User: My starting design is a 94-residue minibinder against a probable chorismate pyruvate-lyase from Gammaproteobacteria. How does it sit?

Target: MPDRHSLSIQSASTHWRSYRRAPSIKLPRKWRHWLLDQGSLTQRLIEKSDKNFHVEVVYLGWDKPSASEAHALNIHPRQQVLIREVRLCGYGTPWVYARSIIPASTLNGPQRVLKGLGNRPLGALLFKDPTMKRGPIETAQLPLNQGPEQAWARRSVFYLRGKPLLVTEVFLESLLNVQ

Binder: DEEDDKEQQRLFLEFADYLIMFVADMGENKKIIKKLLKASKKMMKHLKKRIKKAKKKGGKEGKAQVAHFKGMYDFFSSIYEMAQVYLAKVKAAE

Predicted starting complex, target first:
């Protein structure tokens, strides 16, 4: 069972490749759609499990990012980040291990509220971009349990009102099992 | 004060959990959006109480606390409004 210590998500030796620079044909066919789909992973897991889906929280707290994570987020490596690690489970079996990193700066409220609203509507100033944006998907193979077994993973930087957070998802072989 | 800080931390961690789920799903899961709305509102209510308390305290410290909690309130309000936009999008696609 994957945990915080059996996965090399934080390892400097992990080589993350952008989808745009590494053609998808180099990805194994069985994982290609899971790695590259930009839709709701949670909804796909719910459907695949016939609604027998649950989330197991492994860790939620403040810590420092890895060097690789800090670089991807373009933040100082000593900045505190909120870390969430979960197992996404179908039929009681872990299918995906996810690690999400939110810099403290991303969680700050709007910077100093602009005074001088004058003739401008308040909503237009405070909510210029109320949507999310997803950056390029990066993929990598991670060793499991420090052995020869490997798992494919993806990560993307998401922008929440222009500020970054990082989501990493490791796809486990159990997701593809017929059991 | 310490009790208020502990409650705020609890509400924040609950909010953060749903915010991460909401982002990872690109705001496409209606159940998660609704939970994010609820968690955001709970924090906003908590912060309104702290702002009221800080106003009664007064002085330089009270004014600084009001500004701090108002900044936090504005952040959670902006997430609440964003989640409402995504909920409307999900409902329209159904």
């Amino acid at each position: 069972m994957p945990d915080r210590h059996s996965l090399s998500i934080q390892s400097a030796s992990t080589h993350w490749r952008s989808y745009r620079r590494a053609p998808s044909i180099k990805l194994p066919r069985k994982w290609r759609h899971w790695l590259l789909d930009q839709g709701s992973l949670t909804q796909r897991l719910i459907e695949k499990s016939d609604k027998n889906f649950h989330v197991e929280v492994v860790y939620l707290g403040w810590d420092k990012p890895s060097a690789s994570e800090a670089h991807a987020l373009n933040i100082h490596p000593r900045q505190q980040v909120l870390i969430r690690e979960v197992r996404l489970c179908g039929y009681g079996t872990p299918w995906v291990y996810a690690r999400s990193i939110i810099p403290a700066s991303t969680l700050n409220g709007p910077q100093r509220v602009l005074k001088g609203l004058g003739n401008r509507p308040l909503g237009a100033l405070l909510f210029k971009d109320p949507t999310m944006k997803r950056g390029p998907i990066e993929t990598a193979q991670l060793p499991l349990n420090q052995g020869p077994e490997q798992a494919w993973a993806r990560r993307s930087v998401f922008y929440l009102r222009g500020k970054p957070l990082l989501v990493t998802e490791v796809f486990l072989e159990s997701l593809l099992n017929v059991q | 004060d310490e009790e208020d800080d502990k409650e705020q931390q609890r509400l924040f961690l609950e909010f953060a959990d749903y915010l991460i789920m909401f982002v990872a799903d690109m705001g496409e899961n209606k159940k998660i959006i609704k939970k994010l709305l609820k968690a955001s509102k709970k924090m906003m209510k908590h912060l309104k109480k702290r702002i009221k308390k800080a106003k009664k305290k007064g002085g330089k410290e009270g004014k600084a606390q009001v500004a701090h909690f108002k900044g936090m309130y504005d952040f959670f309000s902006s997430i609440y409004e964003m989640a409402q936009v995504y909920l409307a999008k999900v409902k329209a696609a159904e």

Expert: All structures and binding effects here come from computation, not measurement. The binder's first helix crosses the target's strands, setting I20 against target S100 and I102, and V23 against target F158 and L165. Its third helix reaches target loops around L107 and M132. Each round changes the parent sequence, the best binder so far.

User: What does M26G do?

Expert: M26, in the loop after helix 1, rests on target R134 and F158. The change ranks about the same, so the parent sequence stays. Glycine only grazes target M132, suggesting that methionine contributes little here.

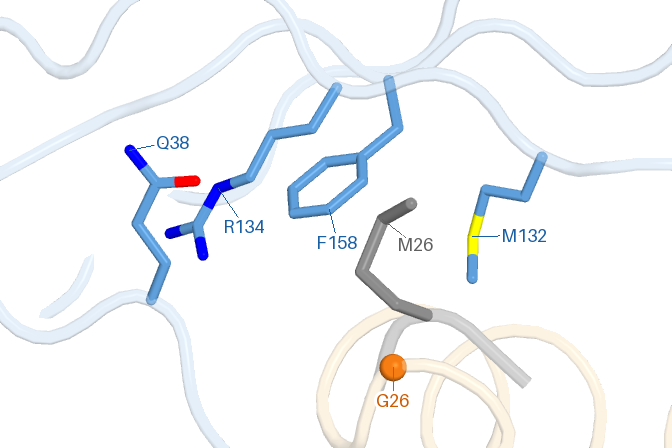
M26G near target M132, R134 and F158, with the old side chain gray, the new residue orange and target residues blue. Dashes in these pictures mark polar contacts in a single prediction; the text goes by what most predictions agree on, which may be fewer bonds.

User: And M21Q+A64E?

Expert: M21 in helix 1 leans on target R84, while A64 in helix 3 has no lasting contact. The pair ranks better and becomes the parent sequence. Q21 still meets R84 and E64 stays off the interface. A polar amide may suit arginine better, but neither change is tested alone.

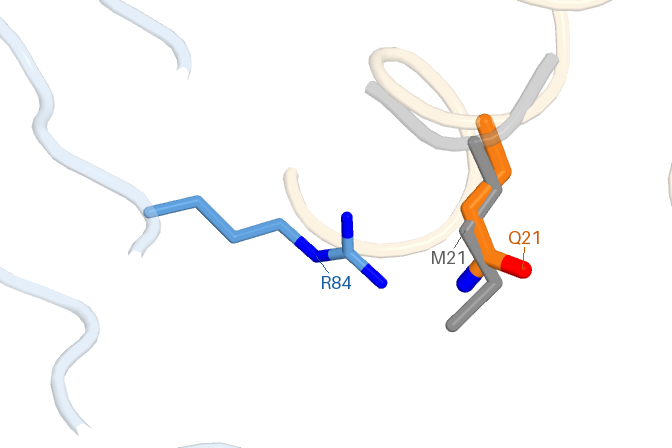
M21Q beside target R84.

User: What about L13V+A24M?

Expert: In helix 1, L13 touches target L60, and A24 just reaches target F158 and V167. This ranks better, and both changes carry forward. V13 keeps L60, while M24 lightly brushes target residues including T42, L88, A98 and V167. The binder shifts, bringing Q9 onto target W62 and A16 onto target L82. Methionine may fill spare room, though either change could be responsible.

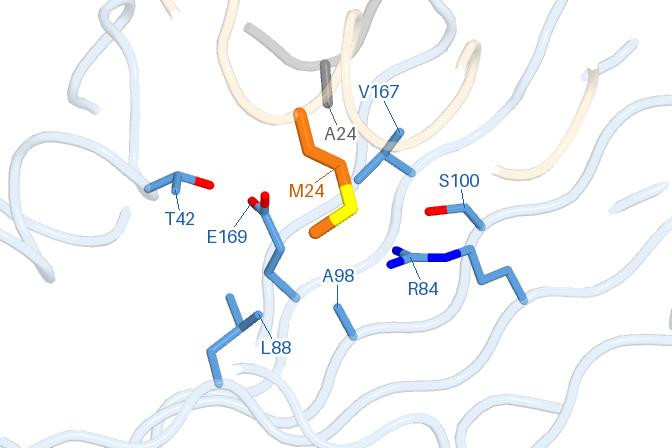
A24M among target T42, L88, A98 and V167.

User: How does Q9E+S78E fare?

Expert: Q9 in helix 1 lies against target W62; S78 in helix 3 touches target R161, with a backbone hydrogen bond. Together they rank worse. E9 hydrogen-bonds to W62, and E78 keeps R161 and adds target P110. Binder F75 loses target K163, but the contacts offer no clear explanation.

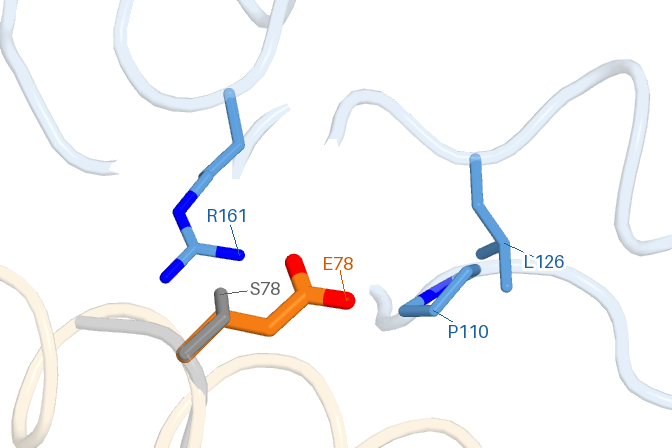
S78E near target P110, L126 and R161.

User: What happens with I20Q+V23I?

Expert: I20 sits on target R84, S100 and I102, and V23 on target F158, L160 and L165. The result ranks worse. Q20 hydrogen-bonds to R84 and S100 but loses I102, while I23 trades L160 for target M132. The polar bonds may not repay the lost hydrophobic packing.

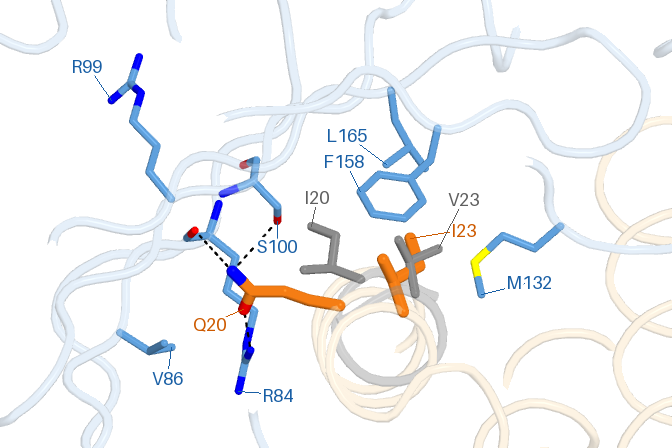
I20Q+V23I with target R84, S100, M132 and F158.

User: And M26F+S78E?

Expert: M26 now touches target S40 and F158, and S78 meets target R161. This pair ranks far worse. F26 spreads onto target Q38, G39 and R134, while E78 lacks the backbone bond to R161. The ring may crowd the target's loops, although S78E could share the blame.

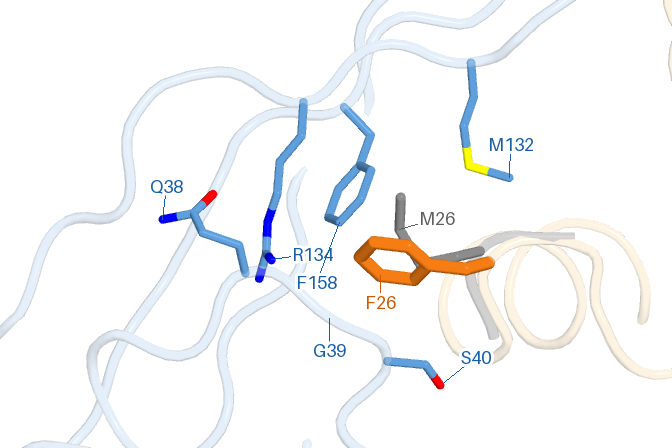
M26F near target Q38, S40, R134 and F158.

User: What about M24N+Y86Q?

Expert: M24 reaches toward target L88 and A98. Y86 in helix 3 covers target T131 and M132, hydrogen-bonding to the latter's backbone. The design ranks far worse. N24 falls short of L88 and A98, and Q86 has no stable contact, so both sites plausibly miss their larger side chains.

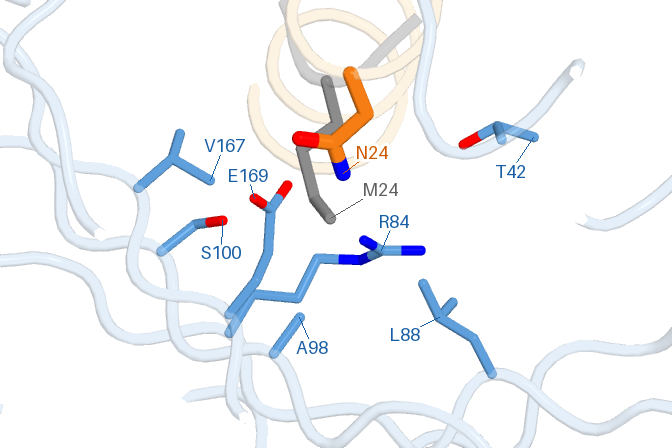
M24N among target T42, L88, A98 and V167.

User: How does M26Y+S78D compare?

Expert: Again M26 starts on target S40 and F158, and S78 on target R161. It ranks worse. Y26 gains a hydrogen bond to target R134 and D78 a salt bridge to R161, but binder L19 loses target L165 and binder F75 loses target K163. That lost packing may outweigh the new bonds.

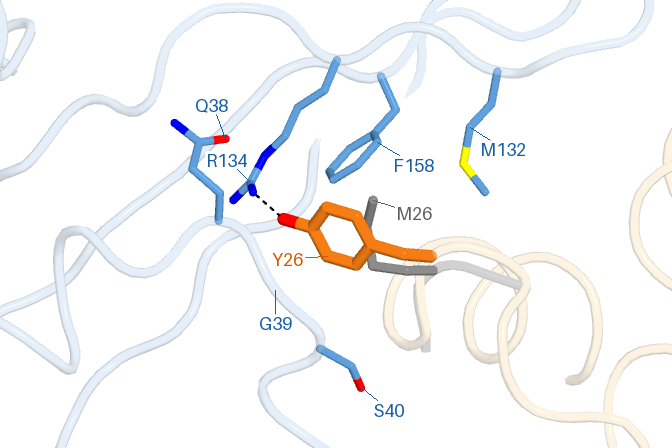
M26Y beside target G39, S40, R134 and F158.

User: And M24T+D74A?

Expert: M24 has its light contacts around target L88, A98 and V167; D74 in helix 3 has no steady partner. These changes rank worse. T24 settles on V167 alone and A74 meets target L122, while helix 1 loses contacts with target W62 and L82. Threonine may be too short to support the same seating.

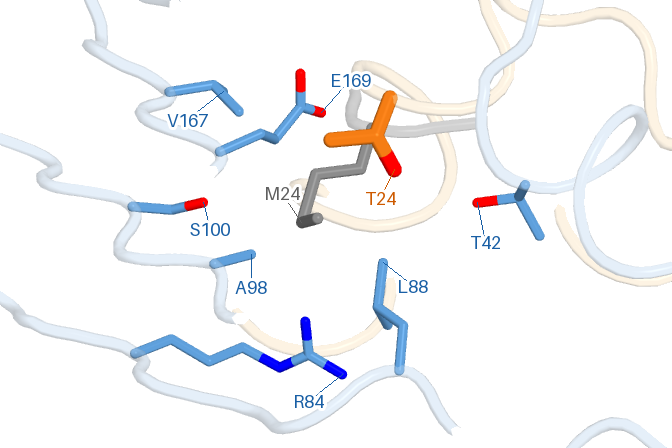
M24T among target L88, A98 and V167.

User: What does V23M+F75N do?

Expert: V23 nestles against target F158, L160 and L165, and F75 in helix 3 against target T106, L107 and K163. The variant ranks far worse. M23 adds target M132 and Y159, N75 touches only target Q111, and the binder shifts. Losing the aromatic ring is a likely cost, and extra bulk at 23 may be another.

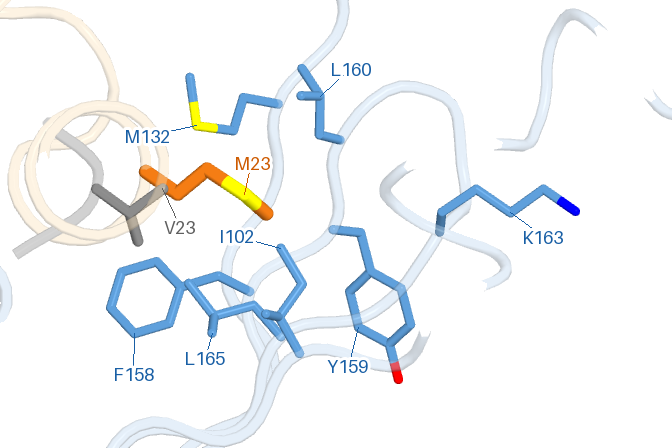
V23M near target M132, F158, L160 and L165.

User: And Q9W+F75Q?

Expert: Q9 rests on target W62, and F75 on target T106, L107 and K163. Far worse is how this pair ranks. W9 moves to target L60, and Q75 exchanges that packing for a hydrogen bond to target N108. Both amide replacements suggest that position 75 needs hydrophobic bulk, though neither is isolated.

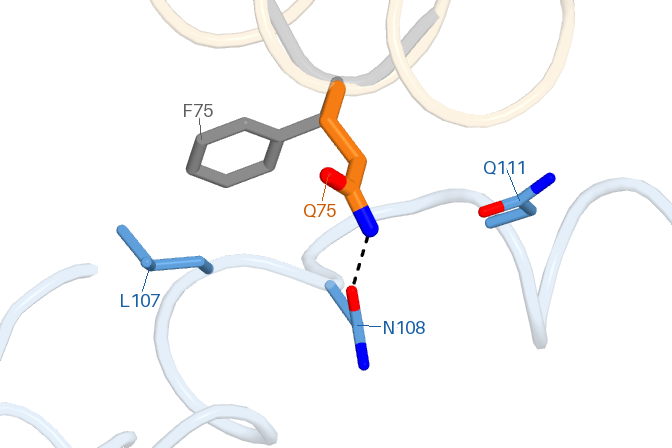
F75Q near target L107, N108 and Q111, with the old binder laid onto the new pose.

User: What about F12I?

Expert: F12 in helix 1 presses on target L107. Isoleucine ranks better and joins the parent sequence. It only skims target W62, L82 and L107, but binder Q9 now hydrogen-bonds to W62, and binder G71 makes a backbone hydrogen bond with target G109. The smaller side chain may let both helices settle.

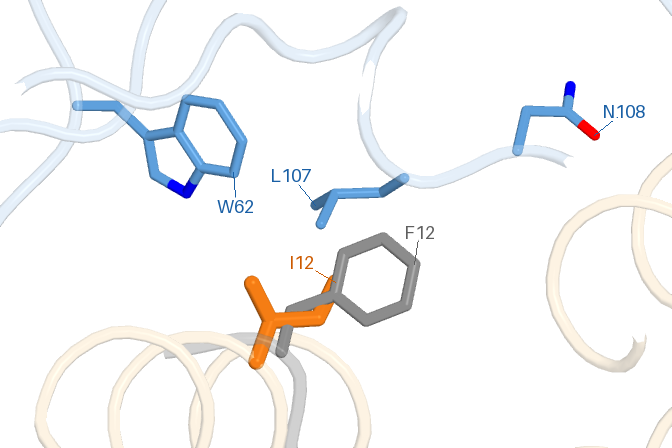
F12I near target W62, L107 and N108.

User: How does E28L fare?

Expert: Loop residue E28 grazes target S40. The ranking hardly moves, so the change is dropped. L28 merely brushes target S40 and Q43, probably too peripheral to matter.

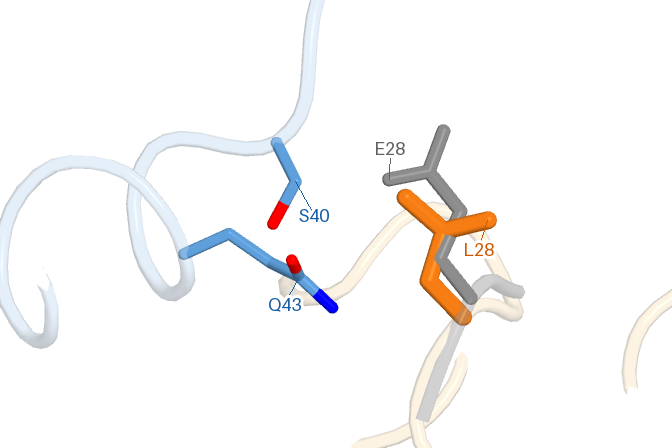
E28L beside target S40 and Q43.

User: And D17N+E81V?

Expert: D17 in helix 1 touches target L60 and forms a salt bridge with target R84; E81 in helix 3 forms one with target R161. The pair ranks about level and is not kept. N17 retains L60 and hydrogen-bonds to R84, while V81 loses contact. Neither salt bridge appears essential.

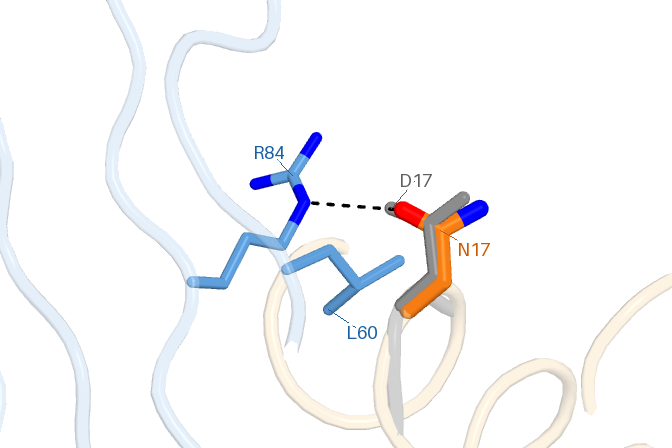
D17N beside target L60 and R84.

User: What happens with I20L+M26N?

Expert: I20 lies on target R84, S100 and I102, and M26 on target G39, S40 and F158. It ranks much the same, leaving the parent sequence in place. L20 keeps those partners and adds target L165, while N26 loses F158. Leucine seems to preserve the hydrophobic fit.

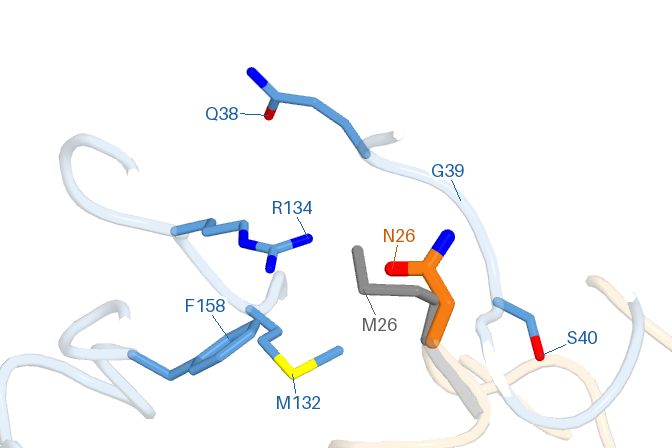
M26N near target G39, S40 and F158.

User: And A16L+M72N?

Expert: A16 in helix 1 meets target L82, and M72 in helix 3 skims target L107 and N108. The combination ranks far worse. L16 adds target I102 and N72 loses L107, while binder Q9, D17 and L19 all lose contacts. Leucine may wedge helix 1 away, though M72N could also contribute.

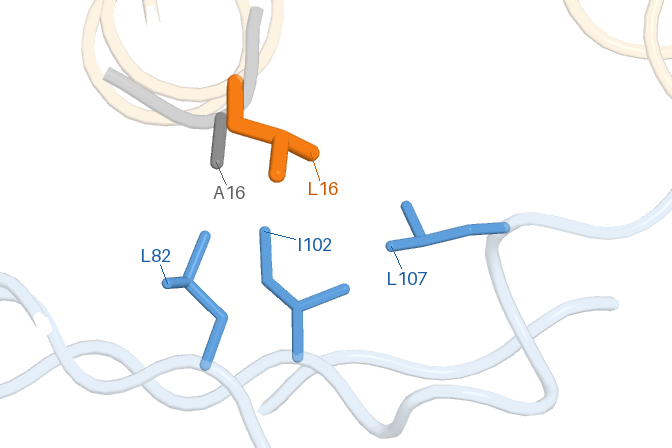
A16L near target L82, I102 and L107.

User: What about V23K+S78Y?

Expert: V23 sits among target M132, F158, L160 and L165, and S78 against target F127 and R161. This ranks far worse. K23 hydrogen-bonds to the backbone of target T131 but leaves both leucines. Y78 reaches target L126 and T131, losing the backbone bond to R161. A charge in a hydrophobic patch and bulk in place of serine are both plausible costs.

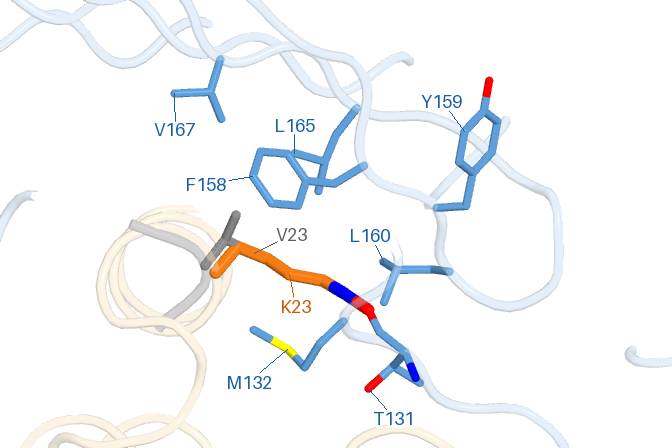
V23K among target T131, F158, L160 and L165.

User: And Q9N+E28Q?

Expert: Q9 hydrogen-bonds to target W62, and E28 lightly touches target S40. The ranking is essentially unchanged, and the parent sequence stands. N9 keeps the bond and Q28 grazes target S40 and Q43, so these similar side chains probably do similar jobs.

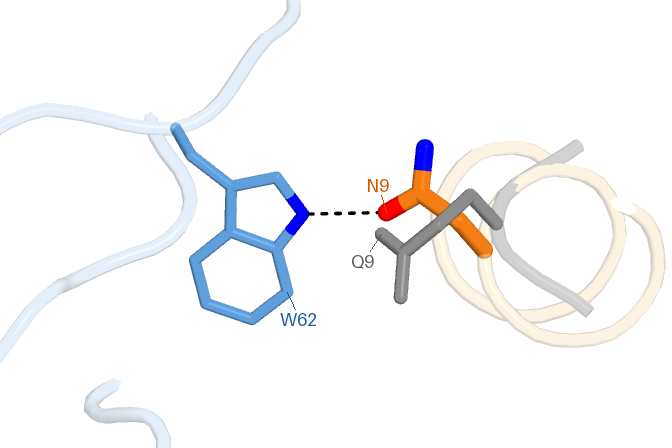
Q9N beside target W62.

User: Which design is best overall, and what does this target want?

Expert: The best carries F12I+L13V+M21Q+A24M+A64E. It ranks far better than the start, with a confidently predicted interface.

Final sequence: DEEDDKEQQRLIVEFADYLIQFVMDMGENKKIIKKLLKASKKMMKHLKKRIKKAKKKGGKEGKEQVAHFKGMYDFFSSIYEMAQVYLAKVKAAE

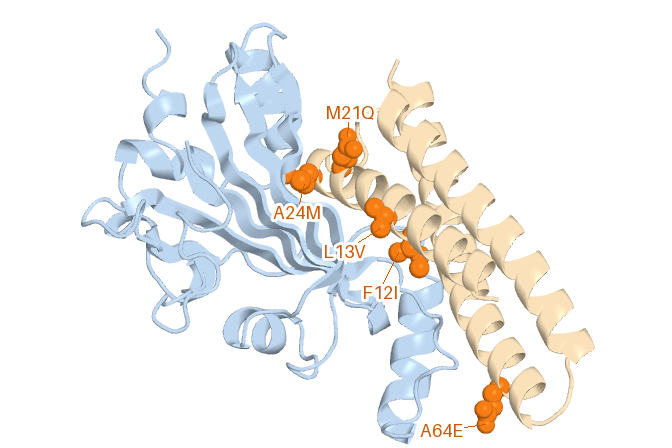
The final complex, with the target pale blue, the binder pale orange and side chains that differ from the start as orange spheres.

The predictions favor a closely fitted hydrophobic face on binder helix 1: isoleucine or leucine at 20 against target I102, valine at 23 against target F158, L160 and L165, and a long, flexible methionine at 24. Isoleucine beats phenylalanine at 12, and 16 seems best kept small. On helix 3, they favor F75 against target L107, a small serine at 78 beside target R161, and Y86 on target M132.

Binder position 28 and the salt bridges look negotiable, and 26 tolerates smaller residues. The predictions discourage aromatic rings at 26, lysine at 23, short polar residues at 24, and trading hydrophobic packing at 20 or 75 for hydrogen bonds. Most of these preferences are inferred from paired changes, so the share of each position remains uncertain.